The target is an acylphosphatase from the PVC group of bacteria: MKGHSKQHIRCIFHGRVQGVGFRYTTLHVAGRYDVAGHVRNMPDGTVELVAEGAPGEIEKFIAEVEKRMERYISHKTVERSNQIAGLEGFDIAF

The starting binder is a nanobody, numbered sequentially along its chain: EVQLQASGGGFVQPGGSLRLSCAASGATFGILEQGWFRQAPGKEREFVSAIIRIFGERHYYADSVKGRFTISRDNSKNTVYLQMNSLRAEDTATYYCAWGGDFGAYNDYDYWGQGTQVTVSS

Modelled complex:
């Protein structure tokens, strides 16, 4: 853990998060940060956000997504790991 | 209200090609996401391909069809196509086109076509 410069994070957003442009907003915001991963609508009505990058970049990225979508989000669950998958680019997943 | 008509299915030998069409009638302004799904008997419906028109036009494919299938659209005809090349037996299914609702993409497509059968067999 010590000395590791990248983090892998998986967020699940709950609330009225589908059908409100969540995926599109996340894709737009991701273009301003050095992050890789995806955003996906889940069958249970939640939105999955996976990101890899420097912890500070990920924190800023997620904070901006949350700020823009705050009226729709009831809560999120977060899993963090230093096990890096080596993701490249950021896009919508299915 | 949008109504979708899918067509172009049929019988084809392995390695063959088919082109599916999904023509829409009604008001389609503001629809950003258009996709194809398929369902084989006894299996759940699965994603095949989609066009999403945000920050330019983006094309998406399931891993099982990537490199073999191409999605496209013709705005002047309100039609989306699925070109299916190098067909395999596992591509046998009923293919459904689906279009998202106004102004906001979803994994819950609001408009669905009837479906067109694709059968790949020797």
């Amino acid at each position: 853990m010590k000395g590791h410069s990248k983090q892998h994070i998986r967020c699940i957003f709950h609330g009225r998060v589908q059908g409100v442009g969540f995926r599109y907003t996340t894709l737009h915001v991701a273009g301003r940060y050095d992050v890789a991963g995806h955003v996906r609508n889940m069958p249970d009505g939640t939105v999955e956000l996976v990101a890899e990058g420097a912890p500070g970049e990920i924190e800023k990225f997620i904070a901006e997504v949350e700020k823009r979508m705050e009226r729709y989000i009831s809560h999120k669950t977060v899993e963090r790991s230093n096990q890096i998958a080596g993701l490249e680019g950021f896009d919508i997943a299915f | 209200e949008v109504q979708l008509q899918a067509s172009g299915g049929g019988f084809v030998q392995p390695g063959g090609s088919l082109r599916l069409s999904c023509a829409a009638s009604g008001a389609t302004f503001g629809i950003l996401e258009q996709g194809w799904f398929r369902q084989a008997p006894g299996k759940e419906r699965e994603f095949v391909s989609a066009i999403i028109r945000i920050f330019g036009e983006r094309h998406y494919y399931a891993d099982s069809v990537k490199g073999r299938f191409t999605i496209s659209r013709d705005n002047s005809k309100n039609t989306v196509y699925l070109q299916m090349n190098s067909l395999r037996a596992e591509d046998t299914a009923t293919y459904y086109c689906a279009w998202g609702g106004d102004f906001g993409a979803y994994n819950d497509y609001d408009y669905w076509g009837q479906g067109t059968q694709v059968t790949v067999s020797s």

The site includes the target's helical residues Arg23, Tyr24, Leu27 and His28, along with Asp91, Ile92 and Phe94 near its C-terminus. The nanobody meets it through CDR1, CDR2 and nearby framework. Every structure and every effect on binding here is a computed estimate, and none is measured.

For the variant with tyrosine in place of Arg58 (CDR2) and tryptophan in place of Tyr106 (CDR3), predicted affinity declines sharply. No reliable pose emerges. Tyr106 only grazes target Asn41, whereas Arg58 packs on target Leu27 and forms a salt bridge with Asp91, so the lost charge is a plausible cause.

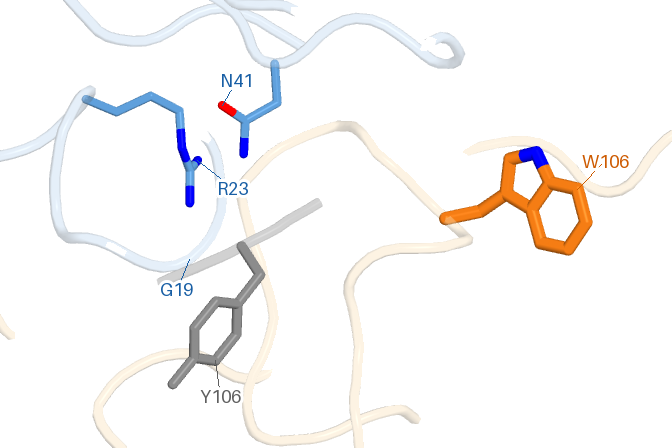
Tryptophan at 106 (orange) overlaid on the earlier pose with the old tyrosine (gray), near target Gly19, Arg23 and Asn41 (blue). In every panel, a dashed line is a polar contact in that particular model; only those that persist from model to model count as bonds in the text.

With phenylalanine in place of Ile54 and methionine in place of Phe55, both in CDR2, predicted affinity rises. Position 54 keeps target Tyr24 and Leu27 and adds His28, while 55 keeps His28 and adds Leu27. A broad ring beside a flexible chain may cover this helix better. This variant becomes the incumbent, the base for further mutations.

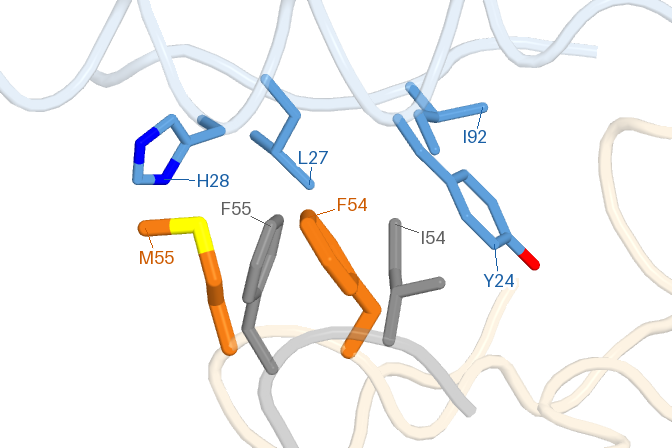
Phe54 and Met55 with target Tyr24, Leu27 and His28.

Provided aspartate is in place of Glu33 (CDR1) and glycine in place of Asp102 (CDR3), the modelled hold loosens greatly. The pose becomes uncertain. Glu33 pairs with target Arg23 and hydrogen-bonds to Tyr24, which a shorter acid may not reach. Glycine also removes the side chain that rests on Tyr24.

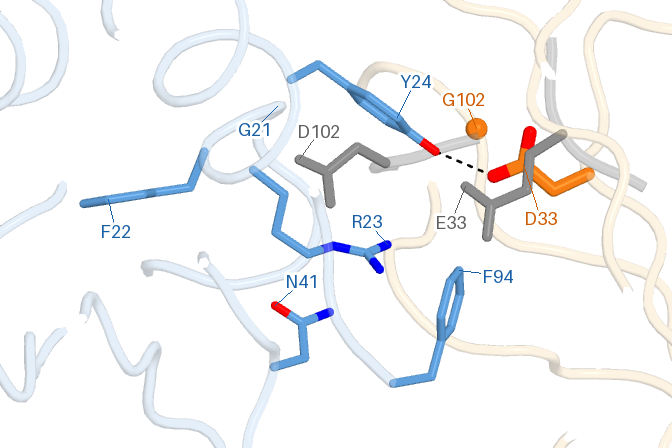
Asp33 and Gly102 near target Arg23 and Tyr24.

For the variant with tyrosine in place of Arg58, tryptophan in place of Asp102 and glutamine in place of Tyr106, expected affinity drops steeply. The binder has no dependable placement. Tyrosine cannot supply the salt bridge to target Asp91, and the incumbent's Tyr106, now packed on target Asn41, Met42 and Pro43, is also gone.

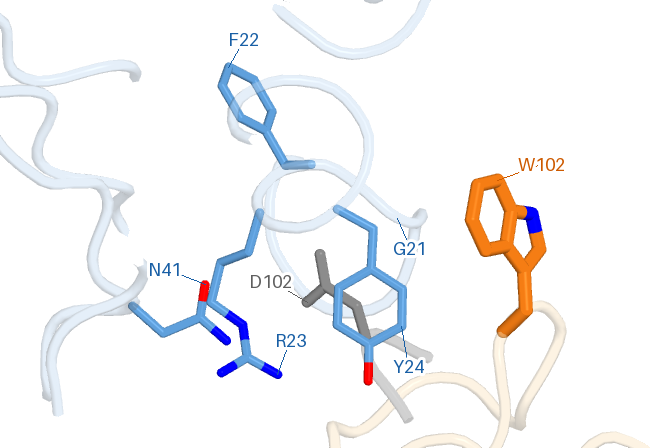
Trp102 overlaid on the earlier pose, near target Arg23, Tyr24 and Asn41.

With arginine in place of Leu32 (CDR1), tyrosine in place of Arg58 and histidine in place of Ala105 (CDR3), computed affinity falls a long way. Docking is again unresolved. Leu32 packs on target Tyr24, while Ala105 merely brushes Gln18 and Asn41. Tyr58 recurs in these collapses, though never alone.

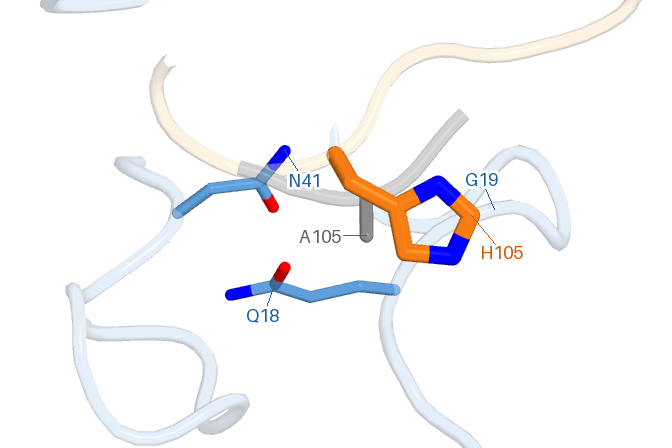
His105 near target Gln18, Gly19 and Asn41.

Provided tryptophan is in place of Met55 and serine in place of Tyr106, the predicted hold weakens markedly. Trp55 gains a hydrogen bond to target His28 but leaves Leu27. Ser106 loses the packing on target Asn41, Met42 and Pro43 and the backbone hydrogen bond to Gln18. The new bond apparently cannot offset the combined losses.

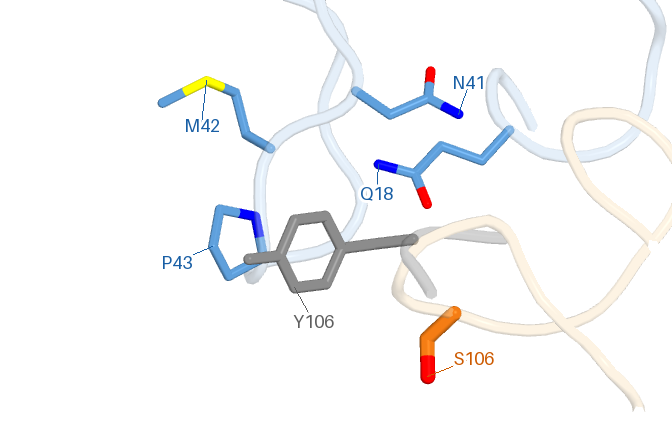
Ser106 with target Gln18, Asn41, Met42 and Pro43.

For the variant with tyrosine in place of Glu33, histidine in place of Phe54 and tryptophan in place of Gly101 (CDR3), predicted affinity declines sharply. No trustworthy complex forms. The acid facing target Arg23 disappears, position 54 becomes more polar, and a large ring may crowd the spot where glycine skims target Arg23 and Tyr24.

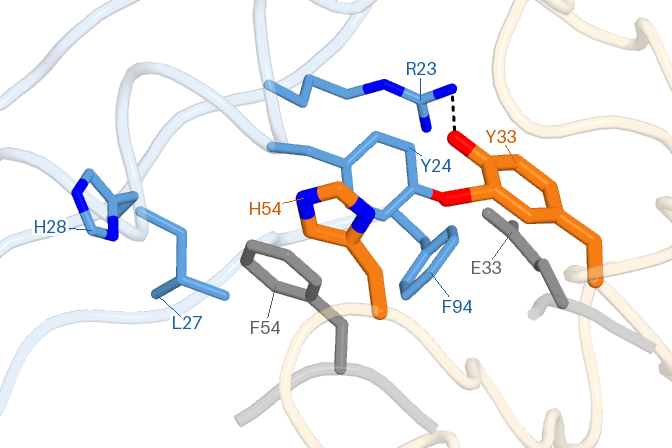
Tyr33 and His54 with target Arg23, Tyr24, Leu27 and His28.

With arginine in place of Glu33, valine in place of Ala105 and aspartate in place of Tyr106, modelled affinity falls heavily. The pose is undetermined. Arginine at 33 would face target Arg23, plausibly turning attraction into repulsion, although the CDR3 mutations may contribute.

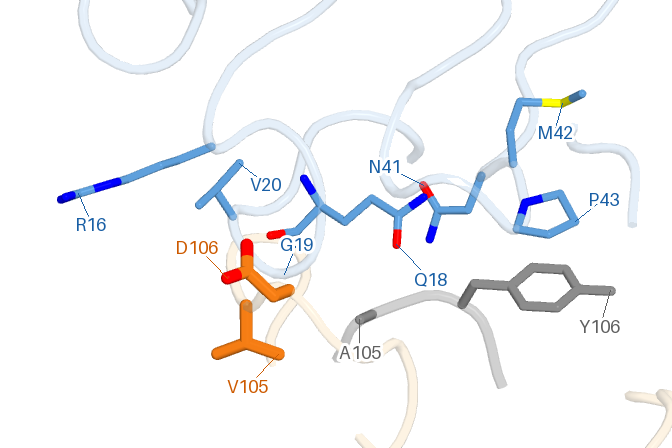
Val105 and Asp106 overlaid on the earlier pose, near target Gln18, Asn41 and Pro43.

Provided serine is in place of Phe29 (CDR1), glycine in place of Ala105 and arginine in place of Tyr106, the predicted hold tightens. Position 29 makes no lasting contact either way, Gly105 grazes target Gly19, and Arg106 gives up the tyrosine's packing and just brushes Gln18. These contacts do not explain the gain. CDR3 may settle differently, since its Asp102 now engages target Val20 through Tyr24. This is the new incumbent.

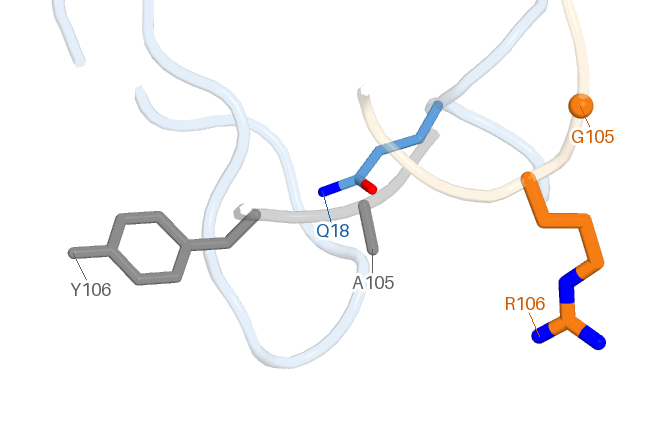
Gly105 and Arg106 near target Gln18, with the old binder overlaid on the new pose.

For the variant with threonine in place of Phe54 and glutamate in place of Asp102, expected affinity declines. Thr54 loses target Leu27 and His28. Asp102 has a salt bridge to target Arg23 and hydrogen bonds to the backbone from Val20 to Arg23, but Glu102 only packs on Tyr24. The same charge on a longer chain seems a poor fit.

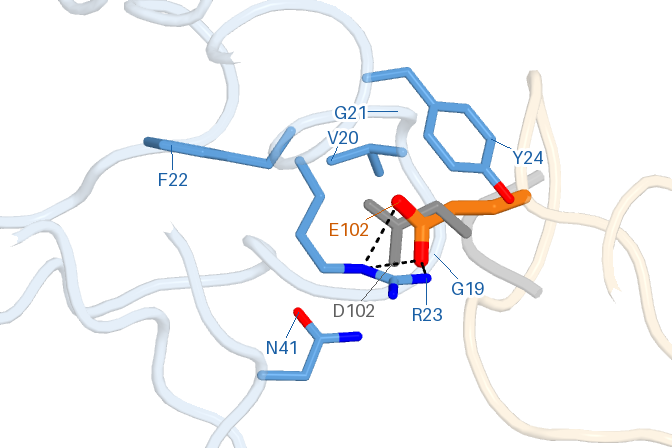
Glu102 beside target Gly19 through Tyr24.

With valine in place of Leu32 and, in CDR3, leucine in place of Asp108 and tryptophan in place of Tyr109, computed affinity falls sharply. The shorter Val32 scarcely reaches target Tyr24, and Leu108 cannot keep the aspartate's hydrogen bond to Asn41. Trp109 packs better on target Phe94, apparently too little to compensate.

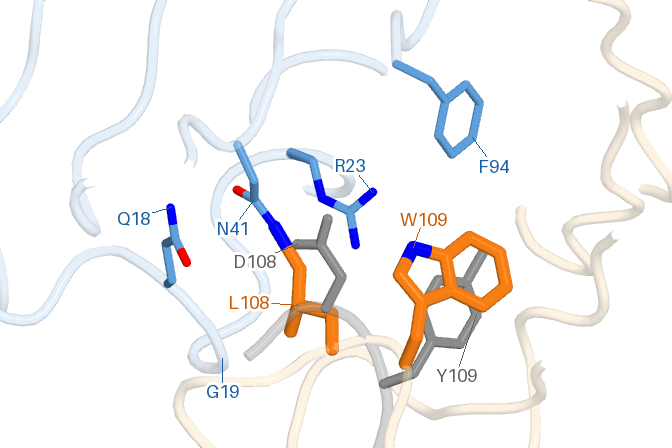
Leu108 and Trp109 with target Arg23, Asn41 and Phe94.

Provided tryptophan is in place of Glu33 and asparagine in place of Phe103 (CDR3), the modelled hold loosens greatly. Trp33 still hydrogen-bonds to target Tyr24 and reaches Phe94, but forfeits the Arg23 salt bridge. Asn103 abandons the ring's packing on target Gly21 and Tyr24. The binder shifts, and its Ile52, Arg58 and Tyr60 each lose some packing.

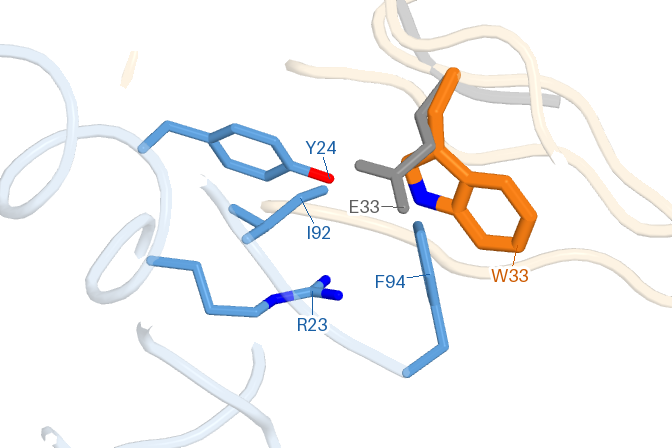
Trp33 with target Arg23, Tyr24 and Phe94, the old binder overlaid on the new pose.

For the variant with lysine in place of Arg58 and valine in place of Phe103, predicted affinity drops steeply. Lys58 preserves the salt bridge to target Asp91 but not the packing on Leu27, so charge alone may be insufficient. Val103 makes no stable contact, and neighbouring Asp102 loses part of its grip.

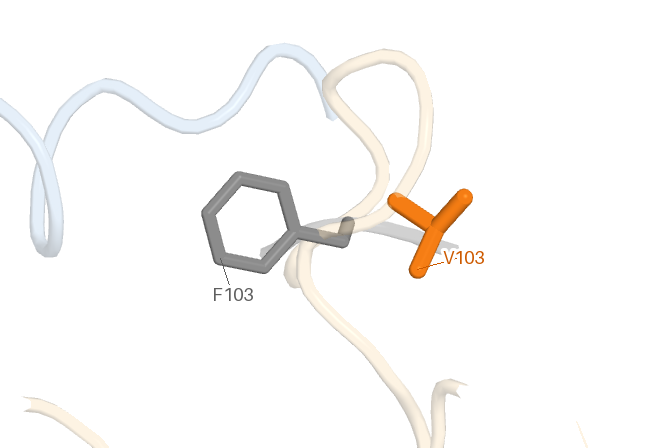
Val103, with the old binder overlaid on the new pose and no target residue close enough to draw.

With isoleucine in place of Phe54 and glycine in place of Met55, expected affinity falls. Ile54 touches only target Tyr24, and Gly55 has no side chain to offer. Neither now covers target Leu27 or His28, which probably accounts for the decline.

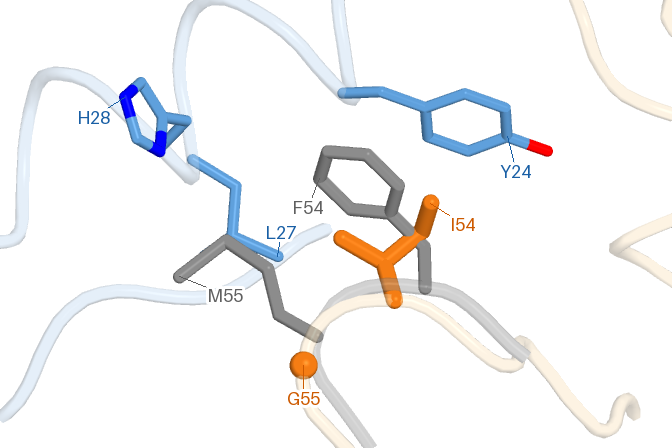
Ile54 and Gly55 with target Tyr24, Leu27 and His28.

Provided serine is in place of Ala50 (CDR2) and leucine in place of Asp102, the predicted hold weakens markedly. Polar Ser50 hardly meets target Phe94, where alanine packs. Leu102 rests on target Tyr24 but loses the Arg23 salt bridge and the hydrogen bonds to the target backbone. New contacts from binder Asn107 and Asp108 do not make up the difference.

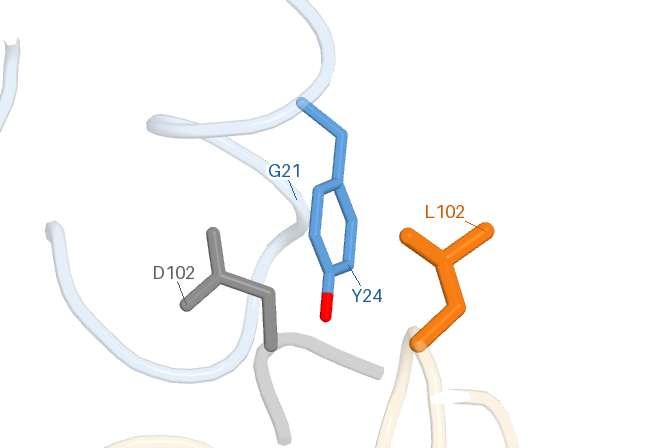
Leu102 with target Gly21 and Tyr24, the old binder overlaid on the new pose.

For the variant with glycine in place of Arg58 and asparagine in place of Phe103, computed affinity declines sharply. Gly58 surrenders both target Asp91 and Leu27, while Asn103 leaves Gly21 and Tyr24 and only skims Gly19. Separate parts of the interface thus weaken together.

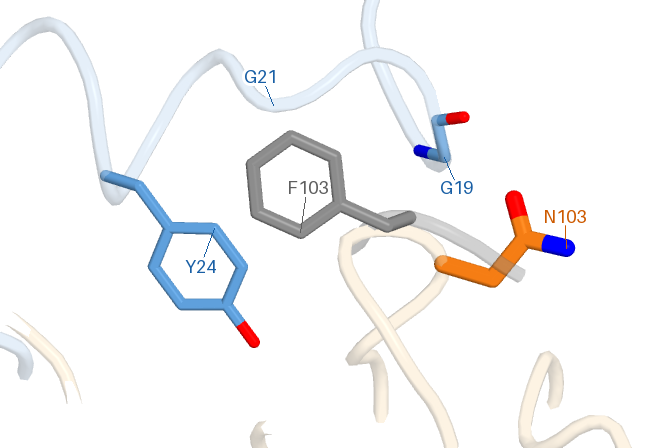
Asn103 near target Gly19, Gly21 and Tyr24.

With arginine in place of Glu33 and leucine in place of Ile52 (CDR2), modelled affinity falls heavily. No convincing pose remains. Repulsion from target Arg23 is again a suspect, but Ile52 nestles against target Tyr24, Ile92 and Phe94, where different branching could also matter.

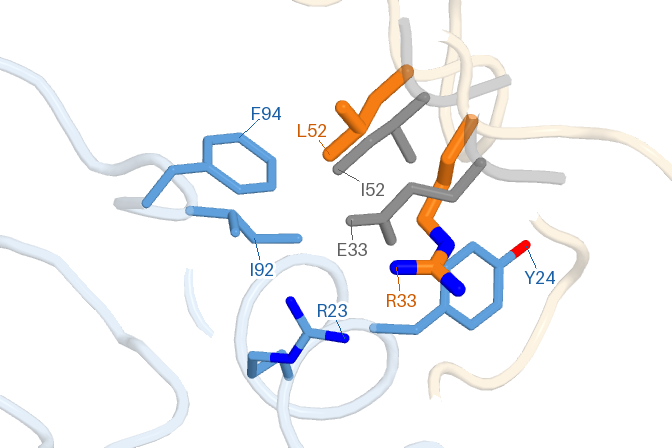
Arg33 and Leu52 with target Arg23, Tyr24, Ile92 and Phe94.

Provided leucine is in place of Phe54 and glutamine in place of Arg58, the expected hold loosens greatly. The binder cannot be placed with confidence. Neutral glutamine cannot form a salt bridge with target Asp91, and leucine offers the helix less surface than a ring does.

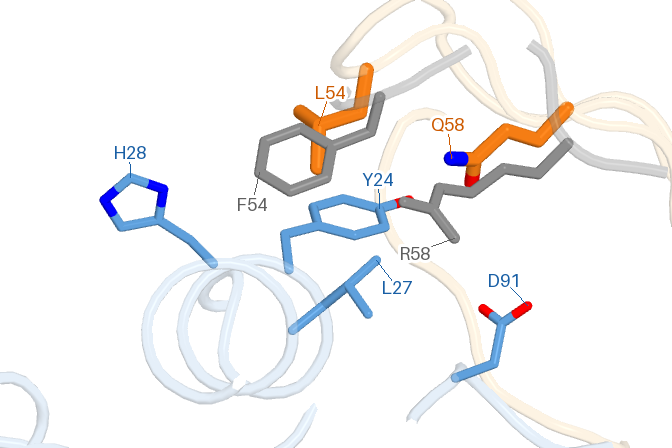
Leu54 and Gln58 with target Tyr24, Leu27, His28 and Asp91.

For the variant with leucine in place of Met55 and leucine in place of Phe103, predicted affinity improves. The pose shifts. Leu55 keeps target Leu27, though both it and Phe54 leave His28. Leu103 trades packing on target Gly21 and Tyr24 for a backbone hydrogen bond to Asn41. Binder Glu33 adds packing on Tyr24, Gly101 bonds to Arg23 through its backbone, and Asp102 moves toward Gln18. The gain may come from this reseating, with neither mutation isolated. Both are kept.

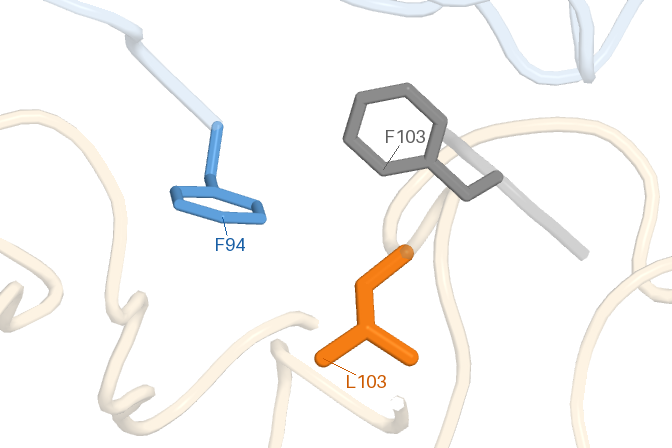
Leu103 with target Phe94, the old binder overlaid on the new pose.

This last incumbent is the best design, with a confidently modelled interface and far stronger predicted binding than the start. It carries Ser29, Phe54, Leu55, Leu103, Gly105 and Arg106.

Its sequence is: EVQLQASGGGFVQPGGSLRLSCAASGATSGILEQGWFRQAPGKEREFVSAIIRFLGERHYYADSVKGRFTISRDNSKNTVYLQMNSLRAEDTATYYCAWGGDLGGRNDYDYWGQGTQVTVSS

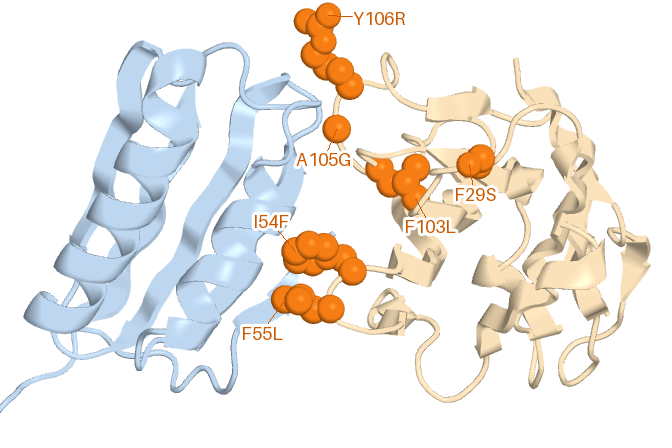
The final complex, with the target pale blue, the binder pale orange and side chains that differ from the start as orange spheres.

The predictions favor a hydrophobic core with well-placed charges around it, though every variant combines mutations, so each preference is an inference. On the binder, Leu32, Ile52, an aromatic Phe54 and a flexible or branched nonpolar residue at 55 cover target Tyr24 and Leu27. Phe47, Ala50, Ile52 and Tyr60 surround target Phe94. Glu33 and Asp102 pair with target Arg23, while Arg58 and Tyr60 hold target Asp91. In CDR3, Leu103 and Arg106 are compatible with backbone hydrogen bonds to target Asn41 and Gln18.

The predictions disfavor replacing Glu33, Arg58 or Asp102, even with a residue of the same charge. They also weigh against shrinking Phe54, stripping the side chain at 55, or putting valine or asparagine at 103. An added bulky contact appears to be a poor trade for these established ones.